The target is a bacterial spore germination immunoglobulin-like domain-containing protein from Pseudomonas.

Target sequence: MENDSSKPESDSIVLVPTPLIQNLKEGDKVAADFVIRGWASPYGAVVVVENSNAPYQQFGTAPVTSPTEWEFSLSKHSMGPGSYKISAYTHSGPQISHPTNPLSFEVI

Starting nanobody sequence: EVQLVESGGGVVQPGGSLRLSCAASGFTSEFYVMYWYRQAAGIERELIASIPFRGLTWYVKSVKGRFTISRDNSENTMYLQMNSLRAEDTGLYYCAKTEIDYSSSSYKYETVDLYWGQGTLVTVSS

Co-folded model of the target and the binder:
Amino acid sequence: MENDSSKPESDSIVLVPTPLIQNLKEGDKVAADFVIRGWASPYGAVVVVENSNAPYQQFGTAPVTSPTEWEFSLSKHSMGPGSYKISAYTHSGPQISHPTNPLSFEVI
Amino acid sequence: EVQLVESGGGVVQPGGSLRLSCAASGFTSEFYVMYWYRQAAGIERELIASIPFRGLTWYVKSVKGRFTISRDNSENTMYLQMNSLRAEDTGLYYCAKTEIDYSSSSYKYETVDLYWGQGTLVTVSS
Repeated sequence: MENDSSKPESDSIVLVPTPLIQNLKEGDKVAADFVIRGWASPYGAVVVVENSNAPYQQFGTAPVTSPTEWEFSLSKHSMGPGSYKISAYTHSGPQISHPTNPLSFEVI
Repeated sequence: EVQLVESGGGVVQPGGSLRLSCAASGFTSEFYVMYWYRQAAGIERELIASIPFRGLTWYVKSVKGRFTISRDNSENTMYLQMNSLRAEDTGLYYCAKTEIDYSSSSYKYETVDLYWGQGTLVTVSS
């Protein structure tokens, strides 16, 4: 038995802020032991760093720590020498952010 | 035109299983989050599971370990596998979806549209 009492209309939902990547710029060349650092909110959320060339693949995640910082170690996520294009977004329970624009860099 | 169509609801005994589907159409973005909500009589609609286009699935504590949200590789179809059903799982189950995209880099919480289906009824009774 299907109840057709009402169809919910479009509502709105709040997204958490898009994270910032603070120490890496388009075209940078970094060492394999580089650590990406950035801003994100809220505290306790998780930043996902994804492969922009393969959108079903992520490189890893980083927790948002006190109070709005996150760090992502290339070496801990097996990102050795090569060319990369990444995007990042924040995940807080059921909430998500818009992803950052893809950013290209090289590991030397 | 945005449309979400749920299916798969029905009557099952306690301990039984159901699989719900949500077919989405009319969306233009490749980036989205899909949700399952449920509403039992006399209480407010409850978010129970979410699956982003990319990223981590999430479950409310009361269903974690019993329900599994998944997405078809063909995009725009989401499923909810419900196992070990209990009487308290009875209710109207809705799928919902919002779209996201690149270049919204900002230091702000943002409000975006959330679109709903019409719901499919799940009844768990002996």

All structures and effects on binding described here were computed, not measured.

## S104D+Y109D

Both replacements fell in the binder's CDR3 loop, where Ser104 had no stable contact and Tyr109 lay against the target's Val14, Val16 and Pro17. The variant was predicted to bind about as tightly as the starting design, which remained the current lead. Asp109 kept only Val14 and Asp104 grazed the target's Asn101, suggesting that the tyrosine's wider reach was dispensable.

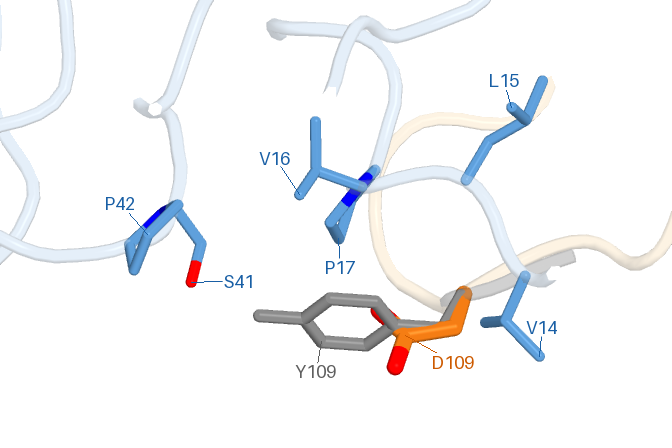
Y109D near target Val14, Val16 and Pro17, with the old side chain gray, the new one orange and target residues blue. Throughout, dashed lines are the polar contacts of just the one model drawn; the description keeps to bonds found in a majority of the models.

## W58T+D113H

Trp58 in CDR2 rested on the target's Gly93 and Pro94, while Asp113 in CDR3 brushed its Ser10, Asp11 and Ser12. Predicted affinity fell sharply, and no reliable binding pose emerged. Aromatic rings stack well on proline, so losing the tryptophan was a plausible cause, though either replacement could have been responsible.

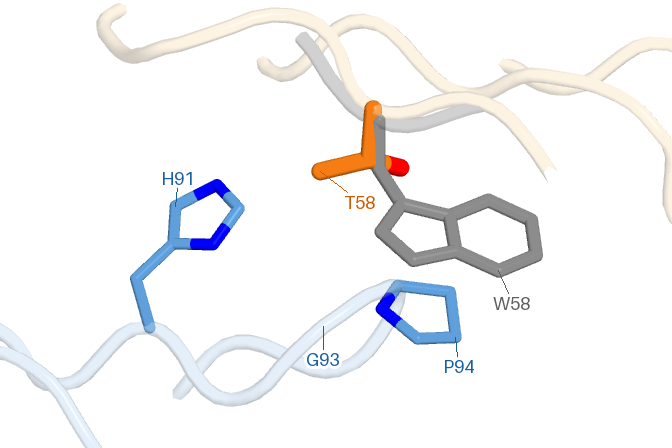
W58T laid onto the earlier pose, beside target His91, Gly93 and Pro94.

## Y109D+E110Y

This variant removed Tyr109's ring from the target's Val14 patch and also replaced Glu110, which hydrogen-bonded to target His98 and the backbone of Leu15. The computed outcome was a loss of binding. Tyr110 kept the backbone bond and leaned on Leu15, but the His98 bond disappeared and Asp109 held no steady contact. The added packing may not have made up for those losses.

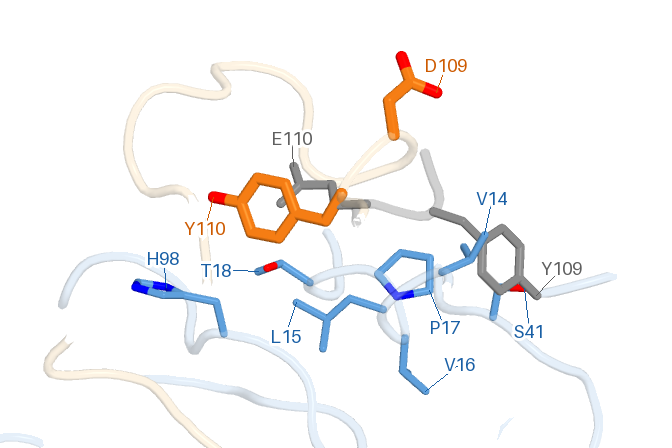
Y109D+E110Y beside target Val14, Leu15, Pro17 and His98.

## R54M+E110H

Arg54 in CDR2 formed a salt bridge with the target's Glu50 and contacted its Pro55 and Tyr89, while the binder's Glu110 bonded to target Leu15 and His98. With both replaced, modelled binding came out far weaker, with no trustworthy pose. Neutral methionine cannot form a salt bridge, a likely cost that could not be separated from the change at 110.

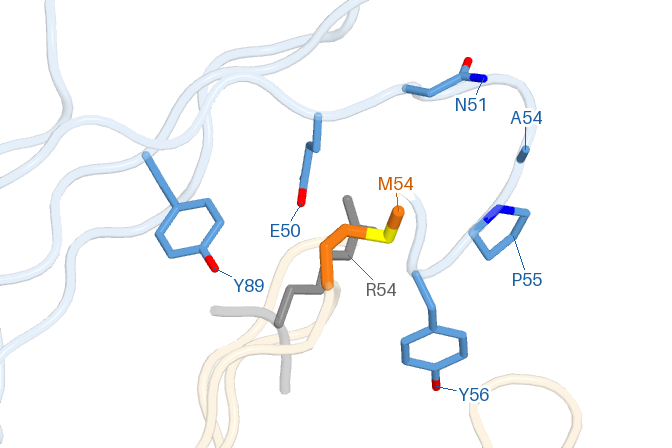
R54M near target Glu50, Pro55, Tyr56 and Tyr89.

## I100L+K108Y

In CDR3, Ile100 sat against the target's His98 and Pro99, and Lys108 skimmed its Val16 and Pro17. The prediction was a better binder, and this became the current lead. Leu100 met target Leu15, Ile96 and His98, Tyr108 only grazed Pro17, and the binder's Ser106 bonded to the backbone of target Thr18. Leucine branches farther from the backbone and may have fitted this largely nonpolar patch better, though neither replacement was tested alone.

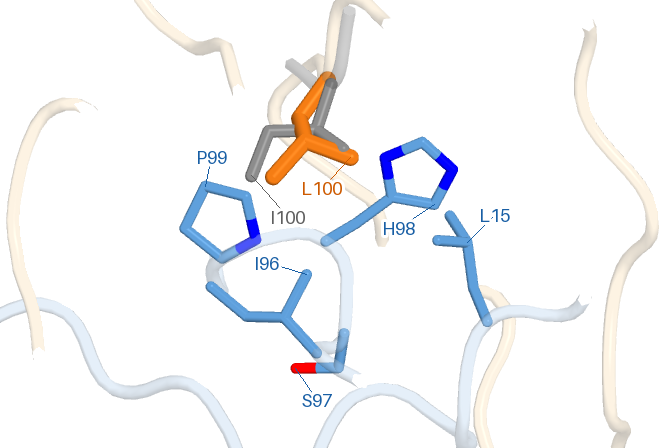
I100L among target Leu15, Ile96, His98 and Pro99.

## F31I+Y109D

Phe31 in CDR1 had no consistent partner, and Tyr109 still covered the target's Val14, Val16 and Pro17. The variant was predicted to bind more tightly, and both replacements were kept. Ile31 reached target Pro99, Asp109 retained Val14, and the binder's Ser103 gained a backbone bond with target Asn101. Since Y109D had not been part of a gain before, a better fit around Pro99 was a reasonable but unproven explanation.

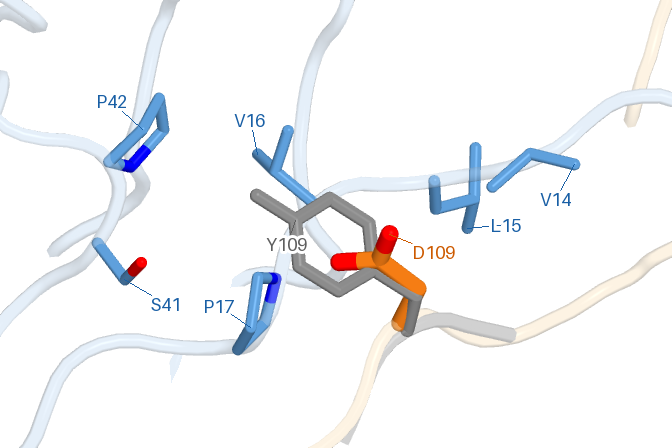
Y109D alongside target Val14, Val16 and Pro17.

## S104D

The binder's Ser104 now lay just within reach of the target's Thr18 and Asn101. With aspartate there, predicted affinity went up, giving a new current lead. Asp104 pressed against Asn101 and hydrogen-bonded to it, and a carboxylate is a good acceptor for an amide's hydrogens. The same replacement had earlier been part of a neutral pair, so the intervening changes may have positioned the loop to use it.

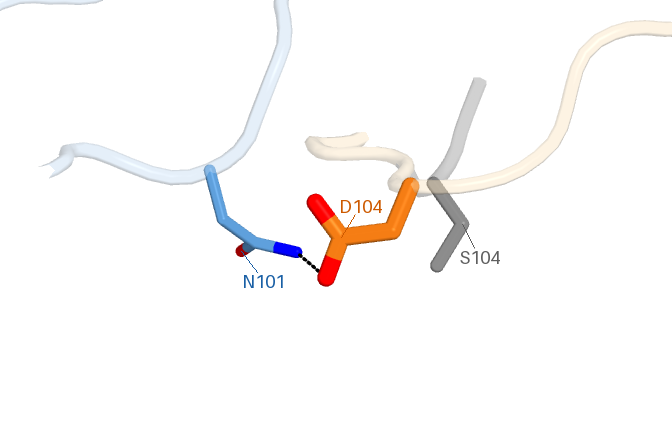
S104D next to target Asn101.

## W58L+S106K

The binder's Trp58 covered target Gly93 and Pro94, while its Ser106 touched target Leu20 and Trp39 and bonded to the Thr18 backbone. The predicted outcome was a large loss of binding. No dependable pose was available to explain it, but leucine lacks tryptophan's flat face, and lysine may have crowded the serine's site.

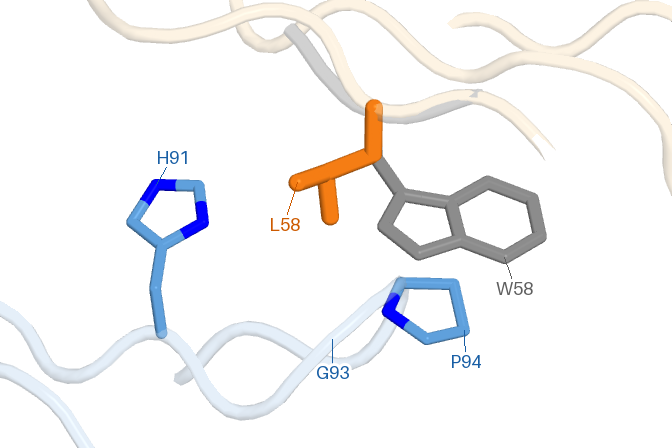
W58L laid onto the earlier pose, near target His91, Gly93 and Pro94.

## P52A+S103V

Pro52 in CDR2 rested on the target's Ile96, and Ser103 in CDR3 contacted its His98 and the Pro99 backbone. Computed binding came out stronger, and both replacements were carried forward.

Val103 nestled against target Thr18 and His98, with backbone bonds to Pro99 and Asn101. Ala52 hardly reached Ile96, but the binder's Phe53 settled onto that residue and target Tyr89. Valine favors an extended backbone and may have steadied the pairing, while alanine perhaps let CDR2 adjust.

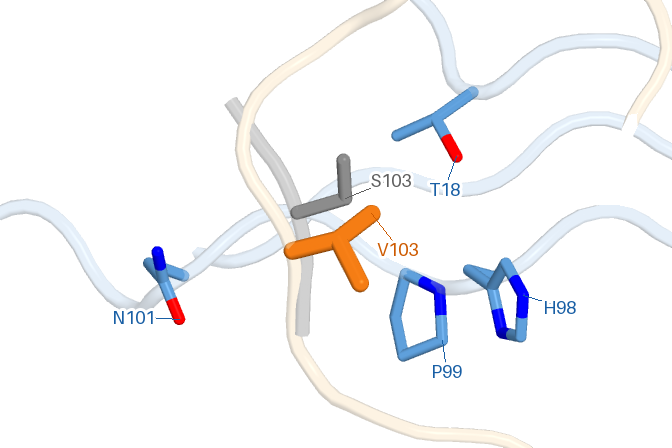
S103V among target Thr18, His98, Pro99 and Asn101.

## D109K

This replacement reversed the charge of the binder's Asp109, which lay against target Val14. It was predicted to be a neutral change, and aspartate stayed. Lys109 reached target Pro17 as well as Val14, but neither charge nor extra reach seemed to matter much here.

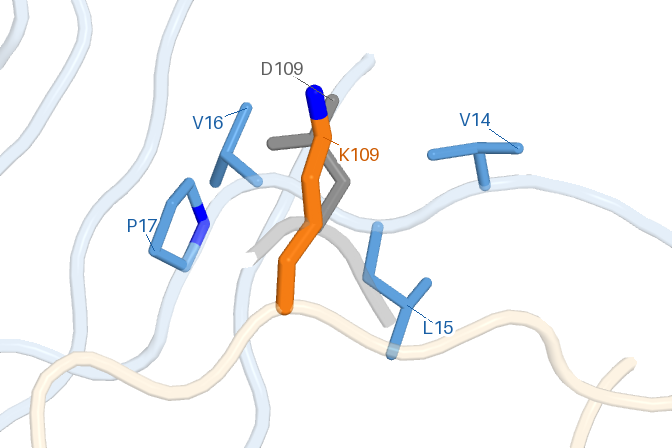
D109K beside target Val14 and Pro17.

## L100Y+V103S

In CDR3, Leu100 touched the target's Leu15 and His98, and Val103 its Thr18 and His98. The variant was expected to bind far less tightly than the current lead and could not be placed with confidence. Added bulk at 100 and lost nonpolar surface at 103 may both have disturbed the fit around His98.

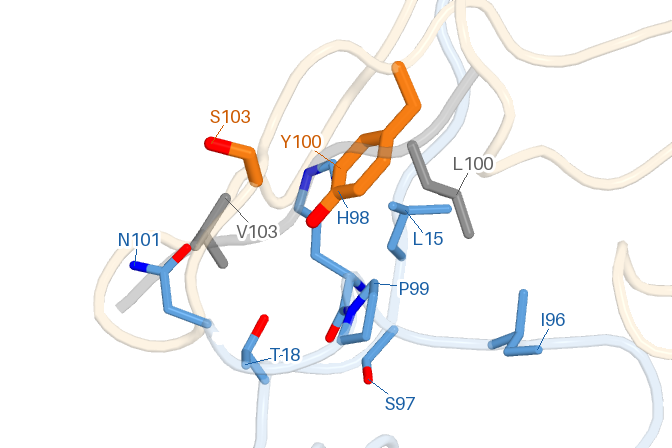
L100Y+V103S laid onto the earlier pose, near target Leu15, Thr18 and His98.

## L100Y+V103A

The same two binder residues flanking target His98 were replaced, now with alanine at 103. Predicted affinity dropped steeply. Tyr100 added contacts with target Ile96 and Ser97, including a hydrogen bond to the Ile96 backbone, while Ala103 lost target Thr18 and the backbone bond to Asn101. The tyrosine's extra contacts apparently either strained the loop or failed to compensate for losing valine.

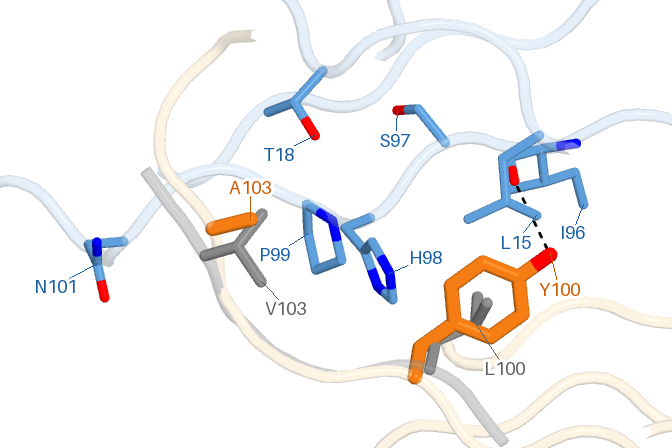
L100Y+V103A near target Thr18, Ile96, Ser97, His98 and Asn101.

## L56I

Leu56 in CDR2 leaned on the target's His91. Swapping in isoleucine brought no real change in predicted binding, so leucine stayed. Ile56 kept His91 and added target Tyr89, suggesting that either nonpolar shape could serve against these rings.

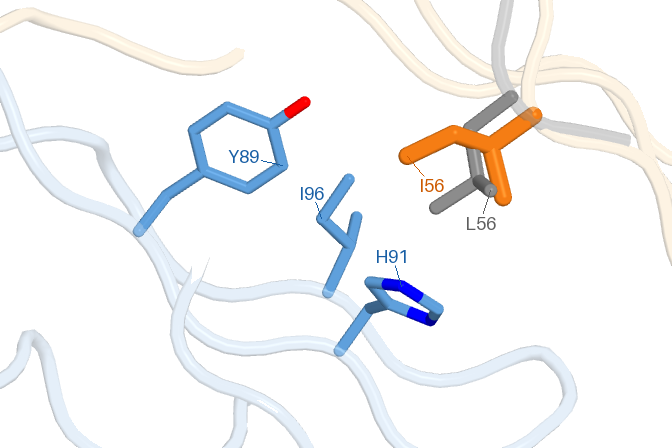
L56I beside target Tyr89, His91 and Ile96.

## L56S+V103S

Serines replaced the binder's Leu56, on target His91, and Val103, on target Thr18 and His98. Modelled binding came out much weaker. Ser56 only skimmed target Tyr89 and His91, and Ser103 kept just the backbone bond to target Pro99. Small polar side chains probably left both patches poorly covered.

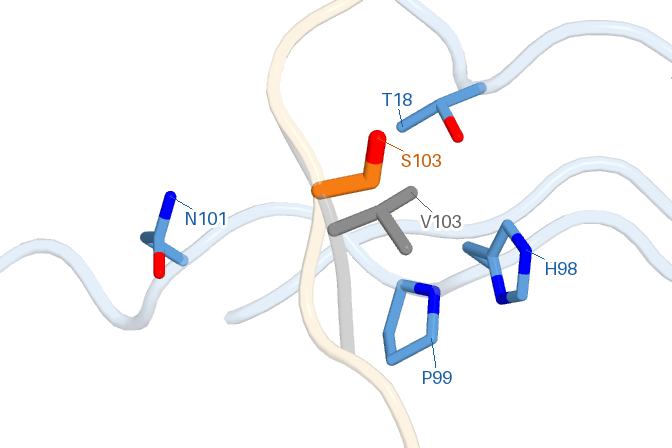
V103S near target Thr18, His98, Pro99 and Asn101.

## Y102S+Y115H

In CDR3, Tyr102 stretched across the target's Pro99, Thr100 and Asn101, and Tyr115 met its Ser10. The prediction was a worse binder. Ser102 retained only Asn101, and His115 had no lasting contact. Reduced aromatic packing was the likely cause, with each position's share unknown.

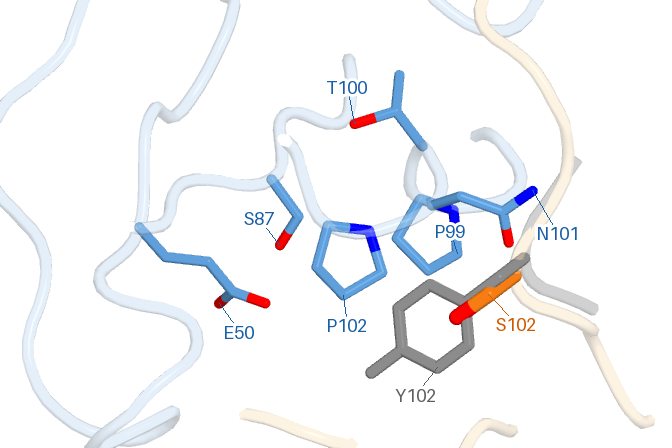
Y102S alongside target Pro99, Thr100, Asn101 and Pro102.

## W58V+Y107M

Two binder rings were replaced: Trp58, on target Gly93 and Pro94, and Tyr107 in CDR3, on target Trp39. The variant was predicted to bind far less tightly. Val58 still touched both of the tryptophan's partners and added target His91, while Met107 left Trp39 and grazed target Pro17. A small valine may have reached the same residues without covering them as a broad ring does.

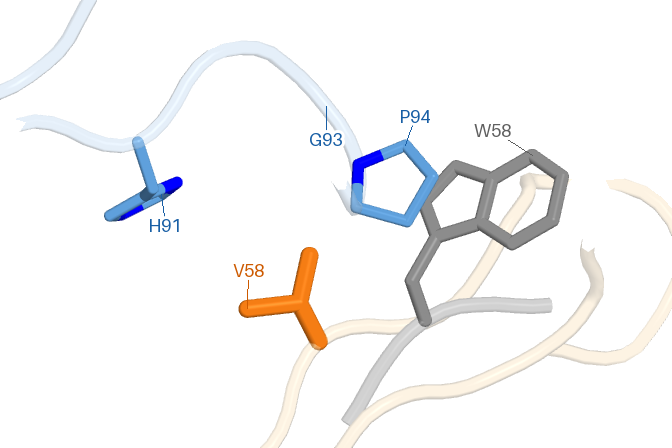
W58V beside target His91, Gly93 and Pro94.

## W58S+T111S

Serines replaced Trp58, over the target's Gly93 and Pro94, and Thr111 in CDR3, which lightly touched target Ser12, Ile13 and Val14. Predicted affinity went down sharply. Ser111 lost steady contact, while Ser58 hydrogen-bonded to target His91 and the backbones of Gly93 and Pro94. Such bonds compete with water and probably could not repay the loss of a large ring.

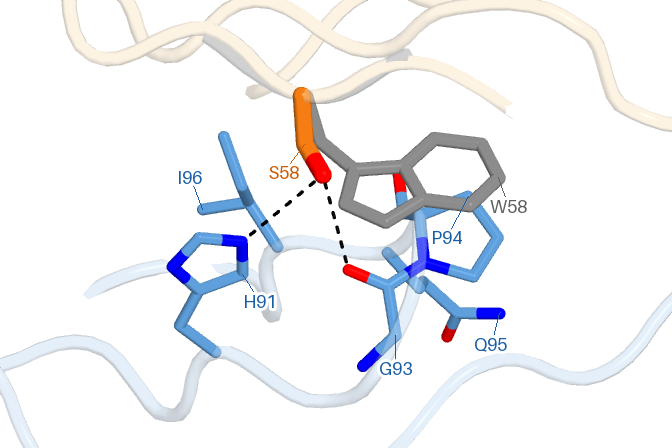
W58S near target His91, Gly93, Pro94 and Ile96, with the old binder laid onto the new pose.

## Y107M

The binder's Tyr107, resting on target Trp39, was now replaced alone. The computed outcome was essentially unchanged binding, and tyrosine stayed. Met107 merely brushed target Pro17, so the Trp39 contact seemed expendable. This pointed to W58V as the main cause of the loss in W58V+Y107M.

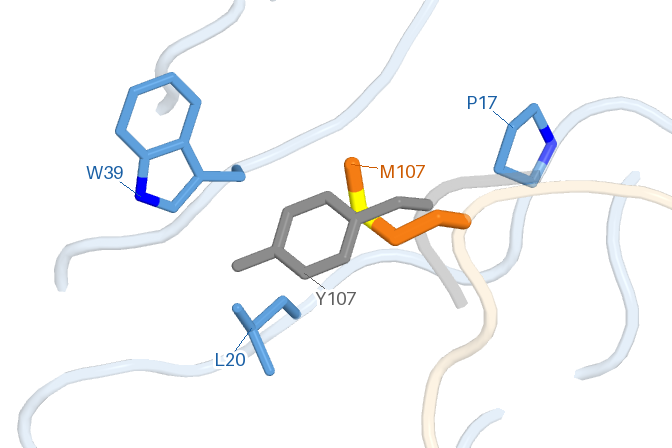
Y107M near target Pro17, Leu20 and Trp39.

## L100F+Y107Q

The binder's Leu100 lay against target Leu15 and His98, and its Tyr107 against target Trp39. With both replaced, predicted binding came out weaker. Phe100 added target Ile96 and Ser97, and Gln107 scarcely reached target Thr18. Since position 107 had tolerated methionine, an oversized ring at 100 was the likelier problem, though glutamine may have contributed.

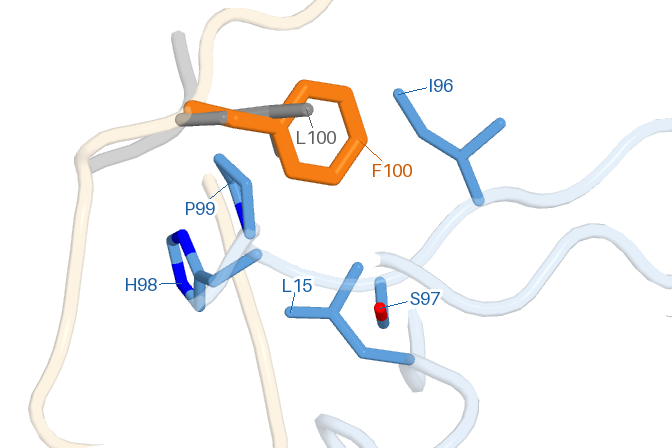
L100F among target Leu15, Ile96, Ser97 and His98.

## The resulting design

The best design was the one reached with P52A+S103V. It carried F31I+P52A+I100L+S103V+S104D+K108Y+Y109D and was predicted to bind far better than the start, with a confidently modelled interface.

Final sequence: EVQLVESGGGVVQPGGSLRLSCAASGFTSEIYVMYWYRQAAGIERELIASIAFRGLTWYVKSVKGRFTISRDNSENTMYLQMNSLRAEDTGLYYCAKTELDYVDSSYYDETVDLYWGQGTLVTVSS

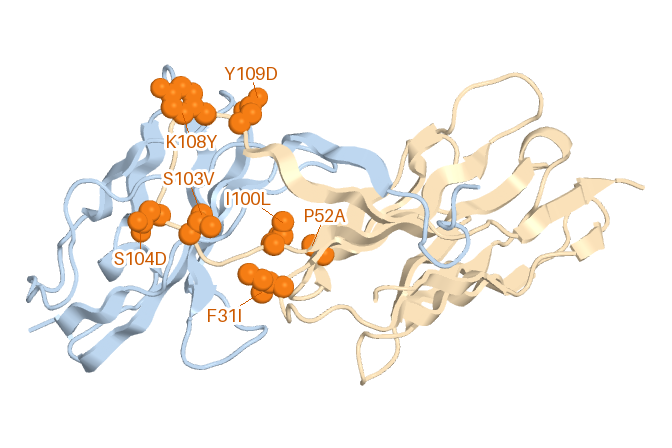
The whole complex, with the target pale blue, the binder pale orange and side chains that differ from the start as orange spheres.

## What this target wants

The predictions favored a long CDR3 that paired with the target's backbone. Binder residues 110, 112 and 114, with framework residue 116, bonded to target Leu15, Ile13, Asp11 and Glu9, respectively. Around target His98 to Asn101, the preferred binder residues were a medium-sized aliphatic leucine at 100, an aromatic tyrosine at 102, a branched valine at 103 and a hydrogen-bonding aspartate at 104. Only the aspartate's benefit was shown in isolation.

In CDR2, the predictions favored tryptophan at 58 over target Gly93 and Pro94, and leucine or isoleucine at 56 against target His91. The binder's Arg54, paired with target Glu50, and its Glu110, beside target His98, also looked worth keeping, although both were replaced only alongside other changes. Binder positions 107 and 109 were more forgiving.

The changes to avoid were removing Trp58, putting an aromatic ring at 100 and shrinking Val103. Every variant containing one of these lost predicted binding, even when it made new contacts or hydrogen bonds.